The target is a nucleic acid-binding protein from Actinomycetes, possibly a single domain of it. The site is mostly helical and mixes charged side chains, notably arginines, with glutamines and nonpolar residues.

Target sequence: MTRFVIGADVAFRLAAERSAVDAGHQLVAPTLLRSQLLTQLYQAVRRGELTKKEADGRLDYVRSLRIRLLGDRVLQAVAWRIADQLGWPDTYDAEYVALTQLQADAFVTLDTALADAVRDLVTVAPYDALS

The binder is a nanobody, with variable loops CDR1, CDR2 and CDR3 carried on a framework.

Starting sequence: QVQLVESGGGLVQAGGSLRLSCAASGFSSRPVMAWWYRQAPGKEREWVAAILEAGGKTWYADSVKGRFTISRDNAKNTVYLQMNSLKPEDTAVYYCNVLTEDDDGDVDDYWGQGTQVTVSA

Residues are numbered sequentially along each chain, without an antibody numbering scheme. All structures and binding changes here are computed, and none is confirmed by measurement.

At the start, CDR3 lies against the target's Arg73, Val74, Ala77 and Arg81, with CDR1 also touching Val74 and Arg81. CDR2 and the framework extend the interface to the target's Gln85, Gln101, Ala104, Asp120 and Leu121. Each step mutates the parent sequence, meaning the best binder so far, and is compared with it.

## Step 1: Position 59

As for tryptophan 59 to methionine, the binder is predicted to end up binding worse. In CDR2, Trp59 rests against the target's Gln101 and Leu121 and hydrogen-bonds to the Leu121 backbone. Methionine keeps only the Gln101 contact, probably because it lacks both the broad ring and its NH donor. The salt bridge from framework Lys65 to the target's Asp120 also disappears. The parent sequence stays.

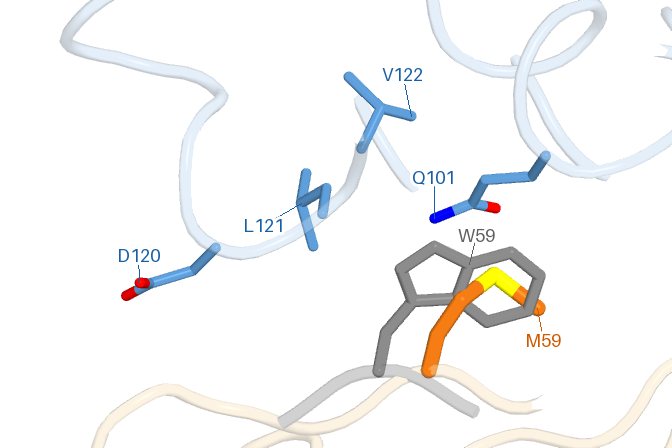
Tryptophan 59 to methionine, with the old side chain gray, the new one orange, and the target's Gln101, Asp120, Leu121 and Val122 blue. Here and below, any dashes link polar atoms that lie close in one sampled model; the text goes by what most predictions agree on, which may be fewer bonds.

## Step 2: Positions 105 and 109

Next come glycine 105 to tryptophan and aspartate 109 to asparagine, both in CDR3: predicted binding worsens greatly. In the parent sequence, Gly105 grazes the target's Arg73 and Asp109 forms a salt bridge with its Arg81. The variant cannot be placed reliably, so its contacts are unknown. Lost charge or added bulk in a flexible loop could be responsible, and neither mutation is kept.

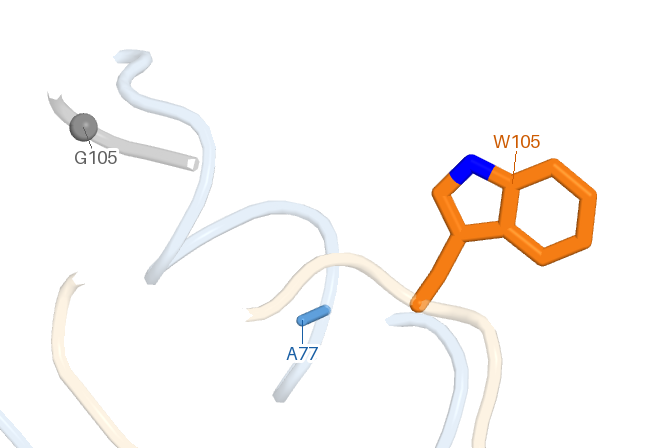
Glycine 105 to tryptophan near the target's Ala77, with the variant laid onto the parent's pose.

## Step 3: Positions 101 and 106

Engagement of the target is predicted to wane on changing glutamate 101 to tyrosine and aspartate 106 to isoleucine. In CDR3, Tyr101 touches the target's Val74 as glutamate does, but Ile106 only brushes its Arg73, where aspartate makes a salt bridge. Losing that polar partner is a plausible cost, although the tyrosine may also contribute. Both are dropped.

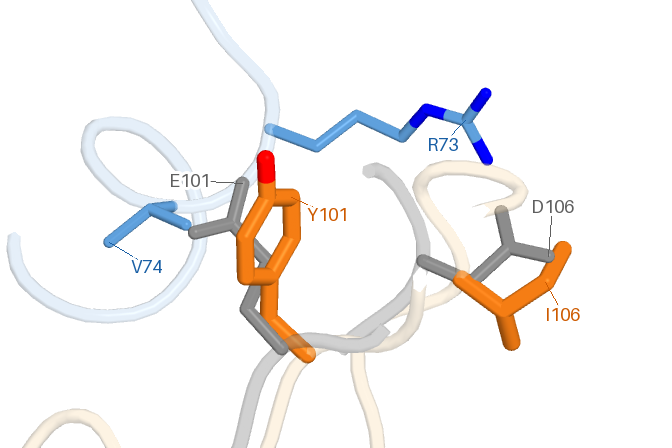
Glutamate 101 to tyrosine and aspartate 106 to isoleucine, beside the target's Arg73 and Val74.

## Step 4: Positions 57 and 107

With lysine 57 to leucine and valine 107 to glutamate, the modelled complex seems far more loosely bound. Lys57 in CDR2 donates hydrogen bonds to the target backbone at Gln101 and Ala104, which a leucine side chain cannot do. Val107 in CDR3 sits against the target's Arg73 and Val74, where partly burying a charge may be costly. These are inferences, since the variant has no dependable binding geometry. The parent sequence stands.

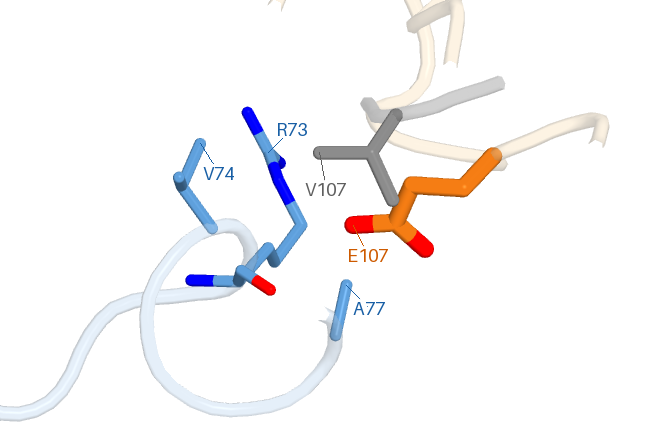
Valine 107 to glutamate, with the target's Arg73, Val74 and Ala77.

## Step 5: Positions 52 and 109

As for leucine 52 to methionine and aspartate 109 to lysine, the binder is expected to bind much worse. Leu52 in CDR2 only skims the target's Gln101 and Leu102, while Asp109 pairs with its Arg81. Lysine could turn that attraction into repulsion, but the variant's placement is uncertain and the methionine's effect cannot be separated. Neither is carried forward.

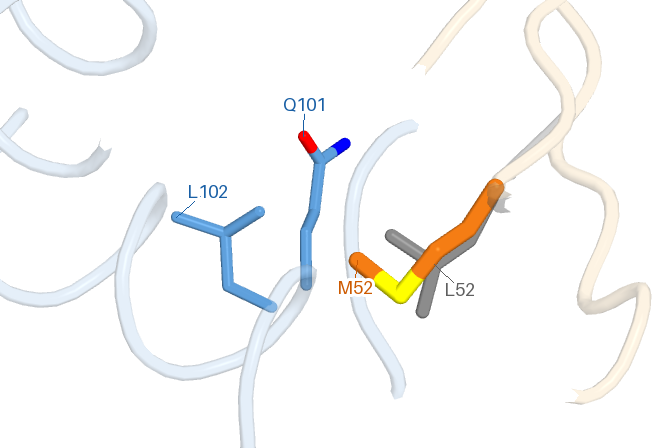
Leucine 52 to methionine, laid onto the parent's pose beside the target's Gln101 and Leu102.

## Step 6: Positions 97 and 109

Here the mutations are asparagine 97 to aspartate and aspartate 109 to glutamate: predicted binding improves. Both CDR3 positions face the target's Arg81. The hydrogen bond from position 97 becomes a salt bridge, and the longer Glu109 preserves the existing one. Framework Tyr37 also gains packing against the target's Gln85. Extra negative charge around the arginine may help, as may the adjusted fit. Both mutations enter the parent sequence.

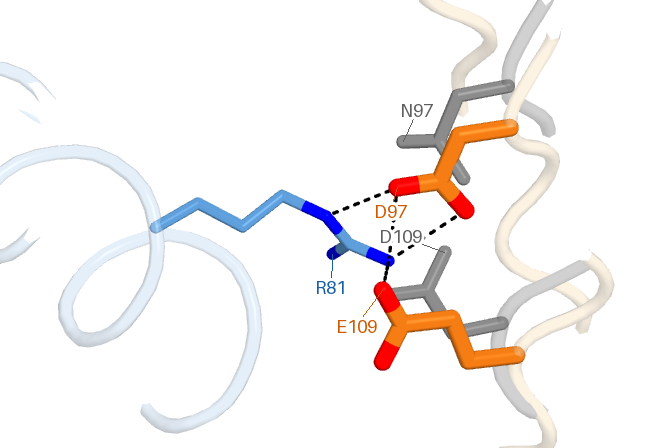
Asparagine 97 to aspartate and aspartate 109 to glutamate, with the target's Arg81.

## Step 7: Positions 35 and 107

On changing tryptophan 35 to aspartate and valine 107 to leucine, computed engagement of the target wanes. In CDR1, Asp35 trades the ring's packing on the target's Arg81 for a salt bridge to it and a hydrogen bond to Gln85. Leu107 still meets the target's Arg73 and Val74.

The binder also shifts. Its Met33 now reaches the target's Arg81, and its Leu52 reaches Val78 and Gln101. Meanwhile framework Tyr37 lets go of the target's Gln85, and framework Trp47 of Leu121. The new contacts apparently do not repay those lost, so the parent sequence remains.

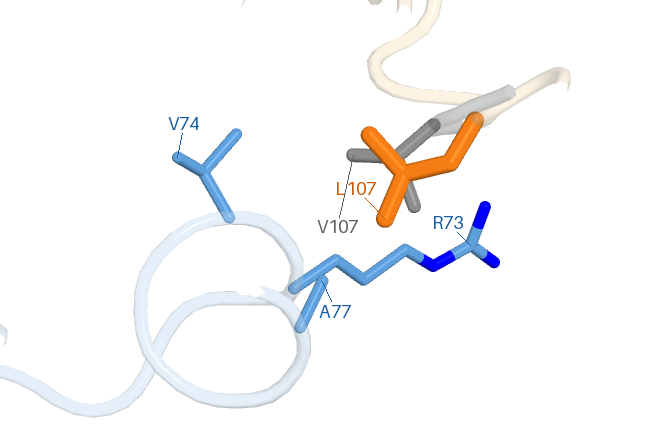
Valine 107 to leucine, with the target's Arg73, Val74 and Ala77.

## Step 8: Positions 106 and 109

With aspartate 106 to asparagine and glutamate 109 to tryptophan, the modelled complex seems more tightly bound. Both positions give up salt bridges but keep their partners. Asn106 hydrogen-bonds to the target's Arg73, and Trp109 lies against its Ala77 and Arg81. Arginine has a flat charged head and a hydrocarbon stem, both of which suit an aromatic ring, so packing may make up for the lost charge pairing. The mutations are adopted together, and neither can take sole credit.

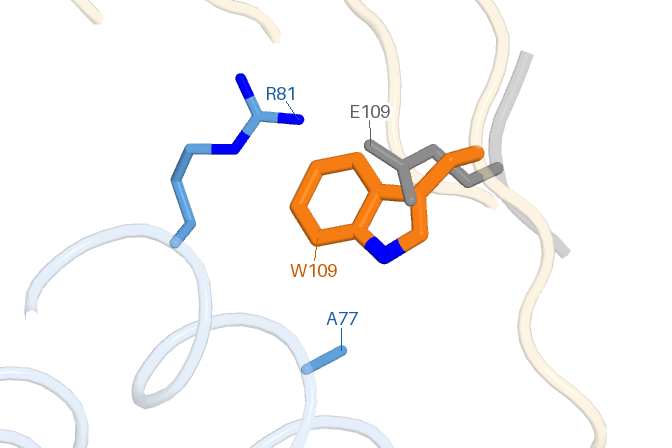
Glutamate 109 to tryptophan, beside the target's Ala77 and Arg81.

## Step 9: Positions 52 and 99

As for leucine 52 to lysine and leucine 99 to phenylalanine, the binder ends up with far weaker predicted binding. In the parent sequence, Leu52 now contacts the target's Leu102, and Leu99 in CDR3 contacts its Ala77. Lysine would bring charge to a nonpolar neighbour, and phenylalanine might crowd the helix, but no trustworthy arrangement of the variant emerges to check either idea. Both leucines stay.

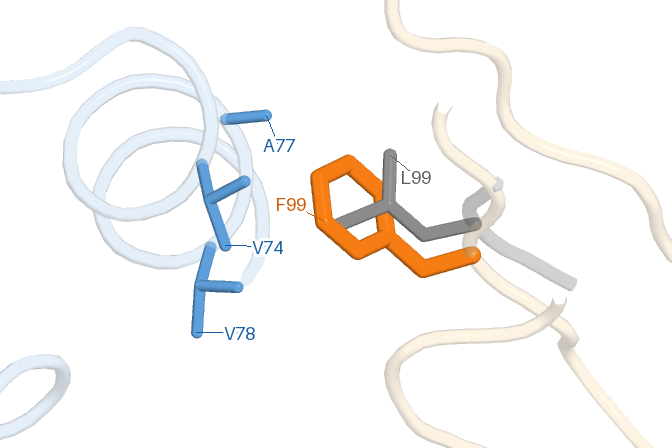
Leucine 99 to phenylalanine, with the target's Val74, Ala77 and Val78.

## Step 10: Positions 52 and 106

Now consider leucine 52 to asparagine and asparagine 106 to glycine: computed binding worsens sharply. Asn52 loses the target's Leu102 and finds no stable partner. Gly106 has no side chain to hydrogen-bond with the target's Arg73 and may also loosen CDR3. Either loss could matter, and the pair is discarded.

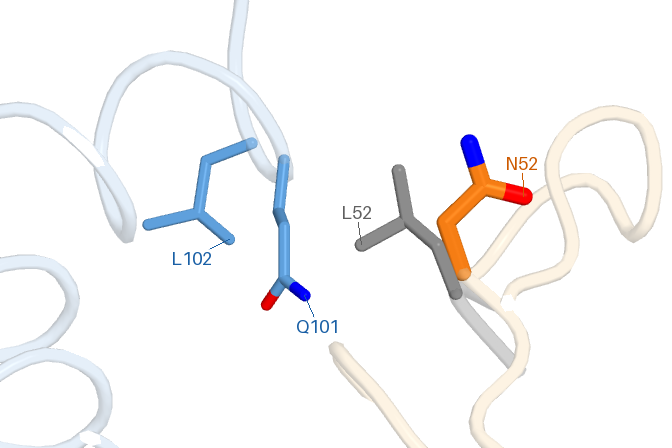
Leucine 52 to asparagine, near the target's Gln101 and Leu102.

## Step 11: Positions 28 and 53

On changing serine 28 to threonine in CDR1 and glutamate 53 to isoleucine in CDR2, predicted engagement of the target intensifies. Neither position holds a lasting target contact before or after. Elsewhere, the binder's Leu52 leaves the target's Leu102, and the binder's Glu101 approaches the target's similarly charged Asp72. These contacts do not explain the gain. Both mutations join the parent sequence.

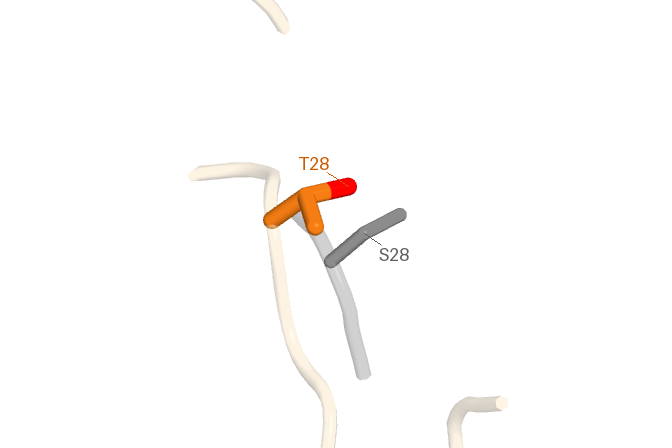
Serine 28 to threonine, with no target residue close enough to be drawn.

## Step 12: Positions 97 and 106

With aspartate 97 to tyrosine and asparagine 106 to aspartate, the modelled complex seems more loosely bound. Asp106 restores the salt bridge to the target's Arg73. Tyr97 exchanges a salt bridge for packing against the target's Arg81, while the binder's Tyr37 and Trp109 lose their own packing on that arginine. The new ring may be displacing useful neighbours. The parent sequence is retained.

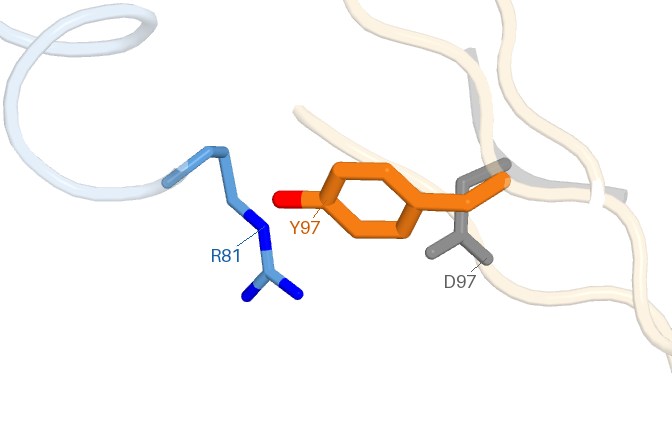
Aspartate 97 to tyrosine, beside the target's Arg81.

## Step 13: Positions 59 and 109

As for tryptophan 59 to asparagine and tryptophan 109 to tyrosine, the binder is predicted to bind far worse. Asn59 scarcely reaches the target's Gln101 and Leu121, and the backbone hydrogen bond is gone. Tyr109 keeps the packing on the target's Ala77 and Arg81 and adds a hydrogen bond to the Ala77 backbone. The binder's Leu52 regains the target's Leu102, and its Glu101 is no longer near the target's Asp72. Taken with step 1, this suggests position 59 as the likelier cause. Both tryptophans stay.

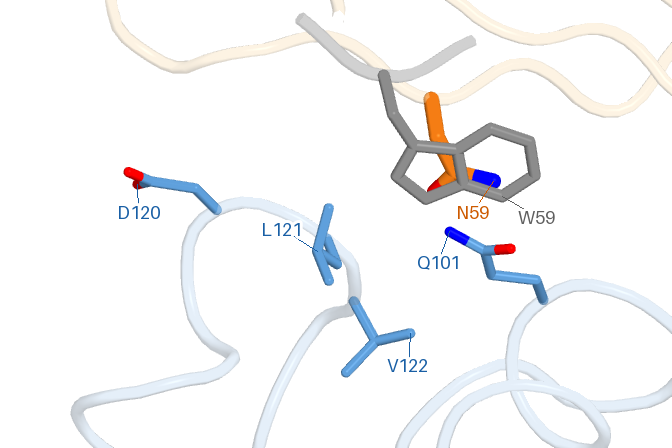
Tryptophan 59 to asparagine, with the target's Gln101, Asp120, Leu121 and Val122.

## Step 14: Positions 97 and 104

This step changes aspartate 97 to leucine and aspartate 104 to alanine: predicted binding roughly holds. Leu97 leans on the target's Arg81 in place of the salt bridge, and position 104 in CDR3 remains at the fringe of the target's Arg73. This suggests that a charge at 97 is dispensable here. With no clear gain, the parent sequence is unchanged.

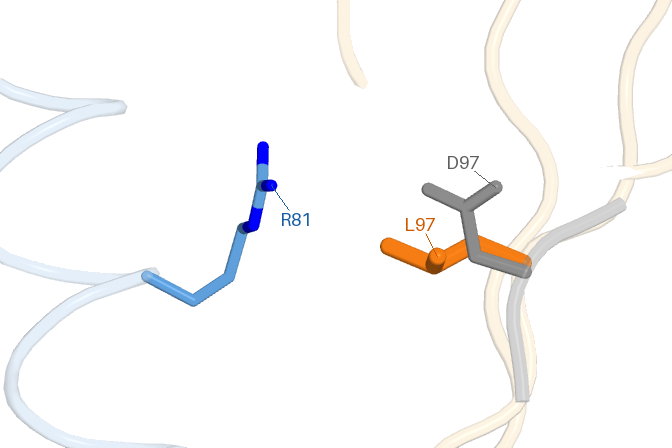
Aspartate 97 to leucine, next to the target's Arg81.

## Step 15: Position 97

Engagement of the target by the aspartate 97 to serine variant is predicted to intensify. A hydrogen bond to the target's Arg81 replaces the salt bridge, and the gain belongs to this mutation alone. The binder's Trp35, Tyr37 and Trp109 already flank that arginine. In such surroundings, a small neutral hydroxyl may fit more easily and shed water at less cost than a carboxylate. Ser97 is carried forward.

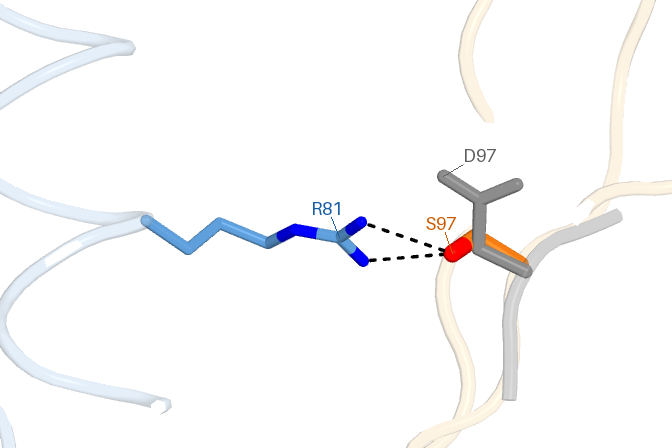
Aspartate 97 to serine, with the target's Arg81.

## Step 16: Positions 97 and 104

With serine 97 to glutamine and aspartate 104 to histidine, the modelled complex seems more loosely bound. Gln97 loses the hydrogen bond to the target's Arg81, and framework Tyr37 loses its hydrogen bond and packing with the target's Gln85. His104, like aspartate, hardly meets the target's Arg73. The longer glutamine may disturb its neighbours, though an effect of histidine cannot be excluded. Neither is kept.

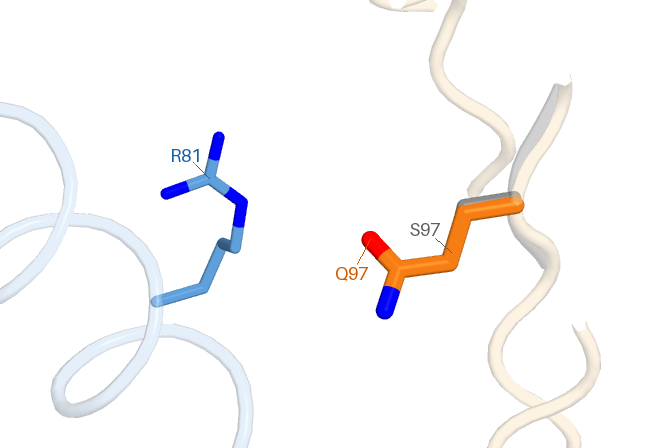
Serine 97 to glutamine, near the target's Arg81.

## The resulting design

The best design overall comes from step 15: QVQLVESGGGLVQAGGSLRLSCAASGFTSRPVMAWWYRQAPGKEREWVAAILIAGGKTWYADSVKGRFTISRDNAKNTVYLQMNSLKPEDTAVYYCSVLTEDDDGNVDWYWGQGTQVTVSA

It differs from the start by serine 28 to threonine, glutamate 53 to isoleucine, asparagine 97 to serine, aspartate 106 to asparagine and aspartate 109 to tryptophan. Its predicted binding is far better than that of the starting sequence, and its interface is modelled with confidence.

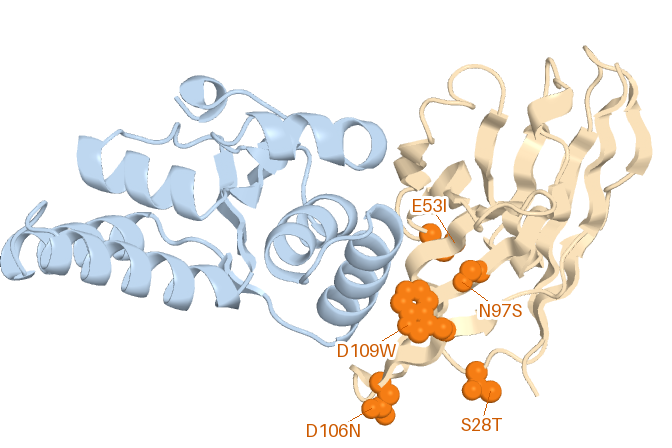
The whole final complex, with the target pale blue, the binder pale orange, and side chains that differ from the start as orange spheres.

## What this target wants

Around the target's Arg81, the predictions favor aromatic packing with a small hydrogen-bonding partner. The binder's Trp35, Tyr37, Trp109 and framework Trp111 supply the rings, and Ser97 supplies the hydroxyl. Along the target's Arg73, Val74 and Ala77, they favor a polar residue such as asparagine at binder position 106, with the aliphatic Leu99 and Val107 retained, although this evidence comes from paired mutations.

Across the rest of the site, the clearest preference is for the binder's Trp59, which combines broad packing with a hydrogen bond to the target's Leu121 backbone. The favored design also keeps Lys57 as a donor to the target backbone, framework Tyr37 and Trp47 against the target's Gln85, and Lys65 paired with the target's Asp120. The binder's Thr28 and Ile53 are favored as a pair, for no evident contact reason.

The predictions argue against shrinking binder residue 59, and more tentatively against replacing Leu52, placing lysine at 109, or putting tyrosine or glutamine at 97. They also discourage matching every target arginine with an acid, since the best design meets both Arg73 and Arg81 through packing and hydrogen bonds from neutral side chains.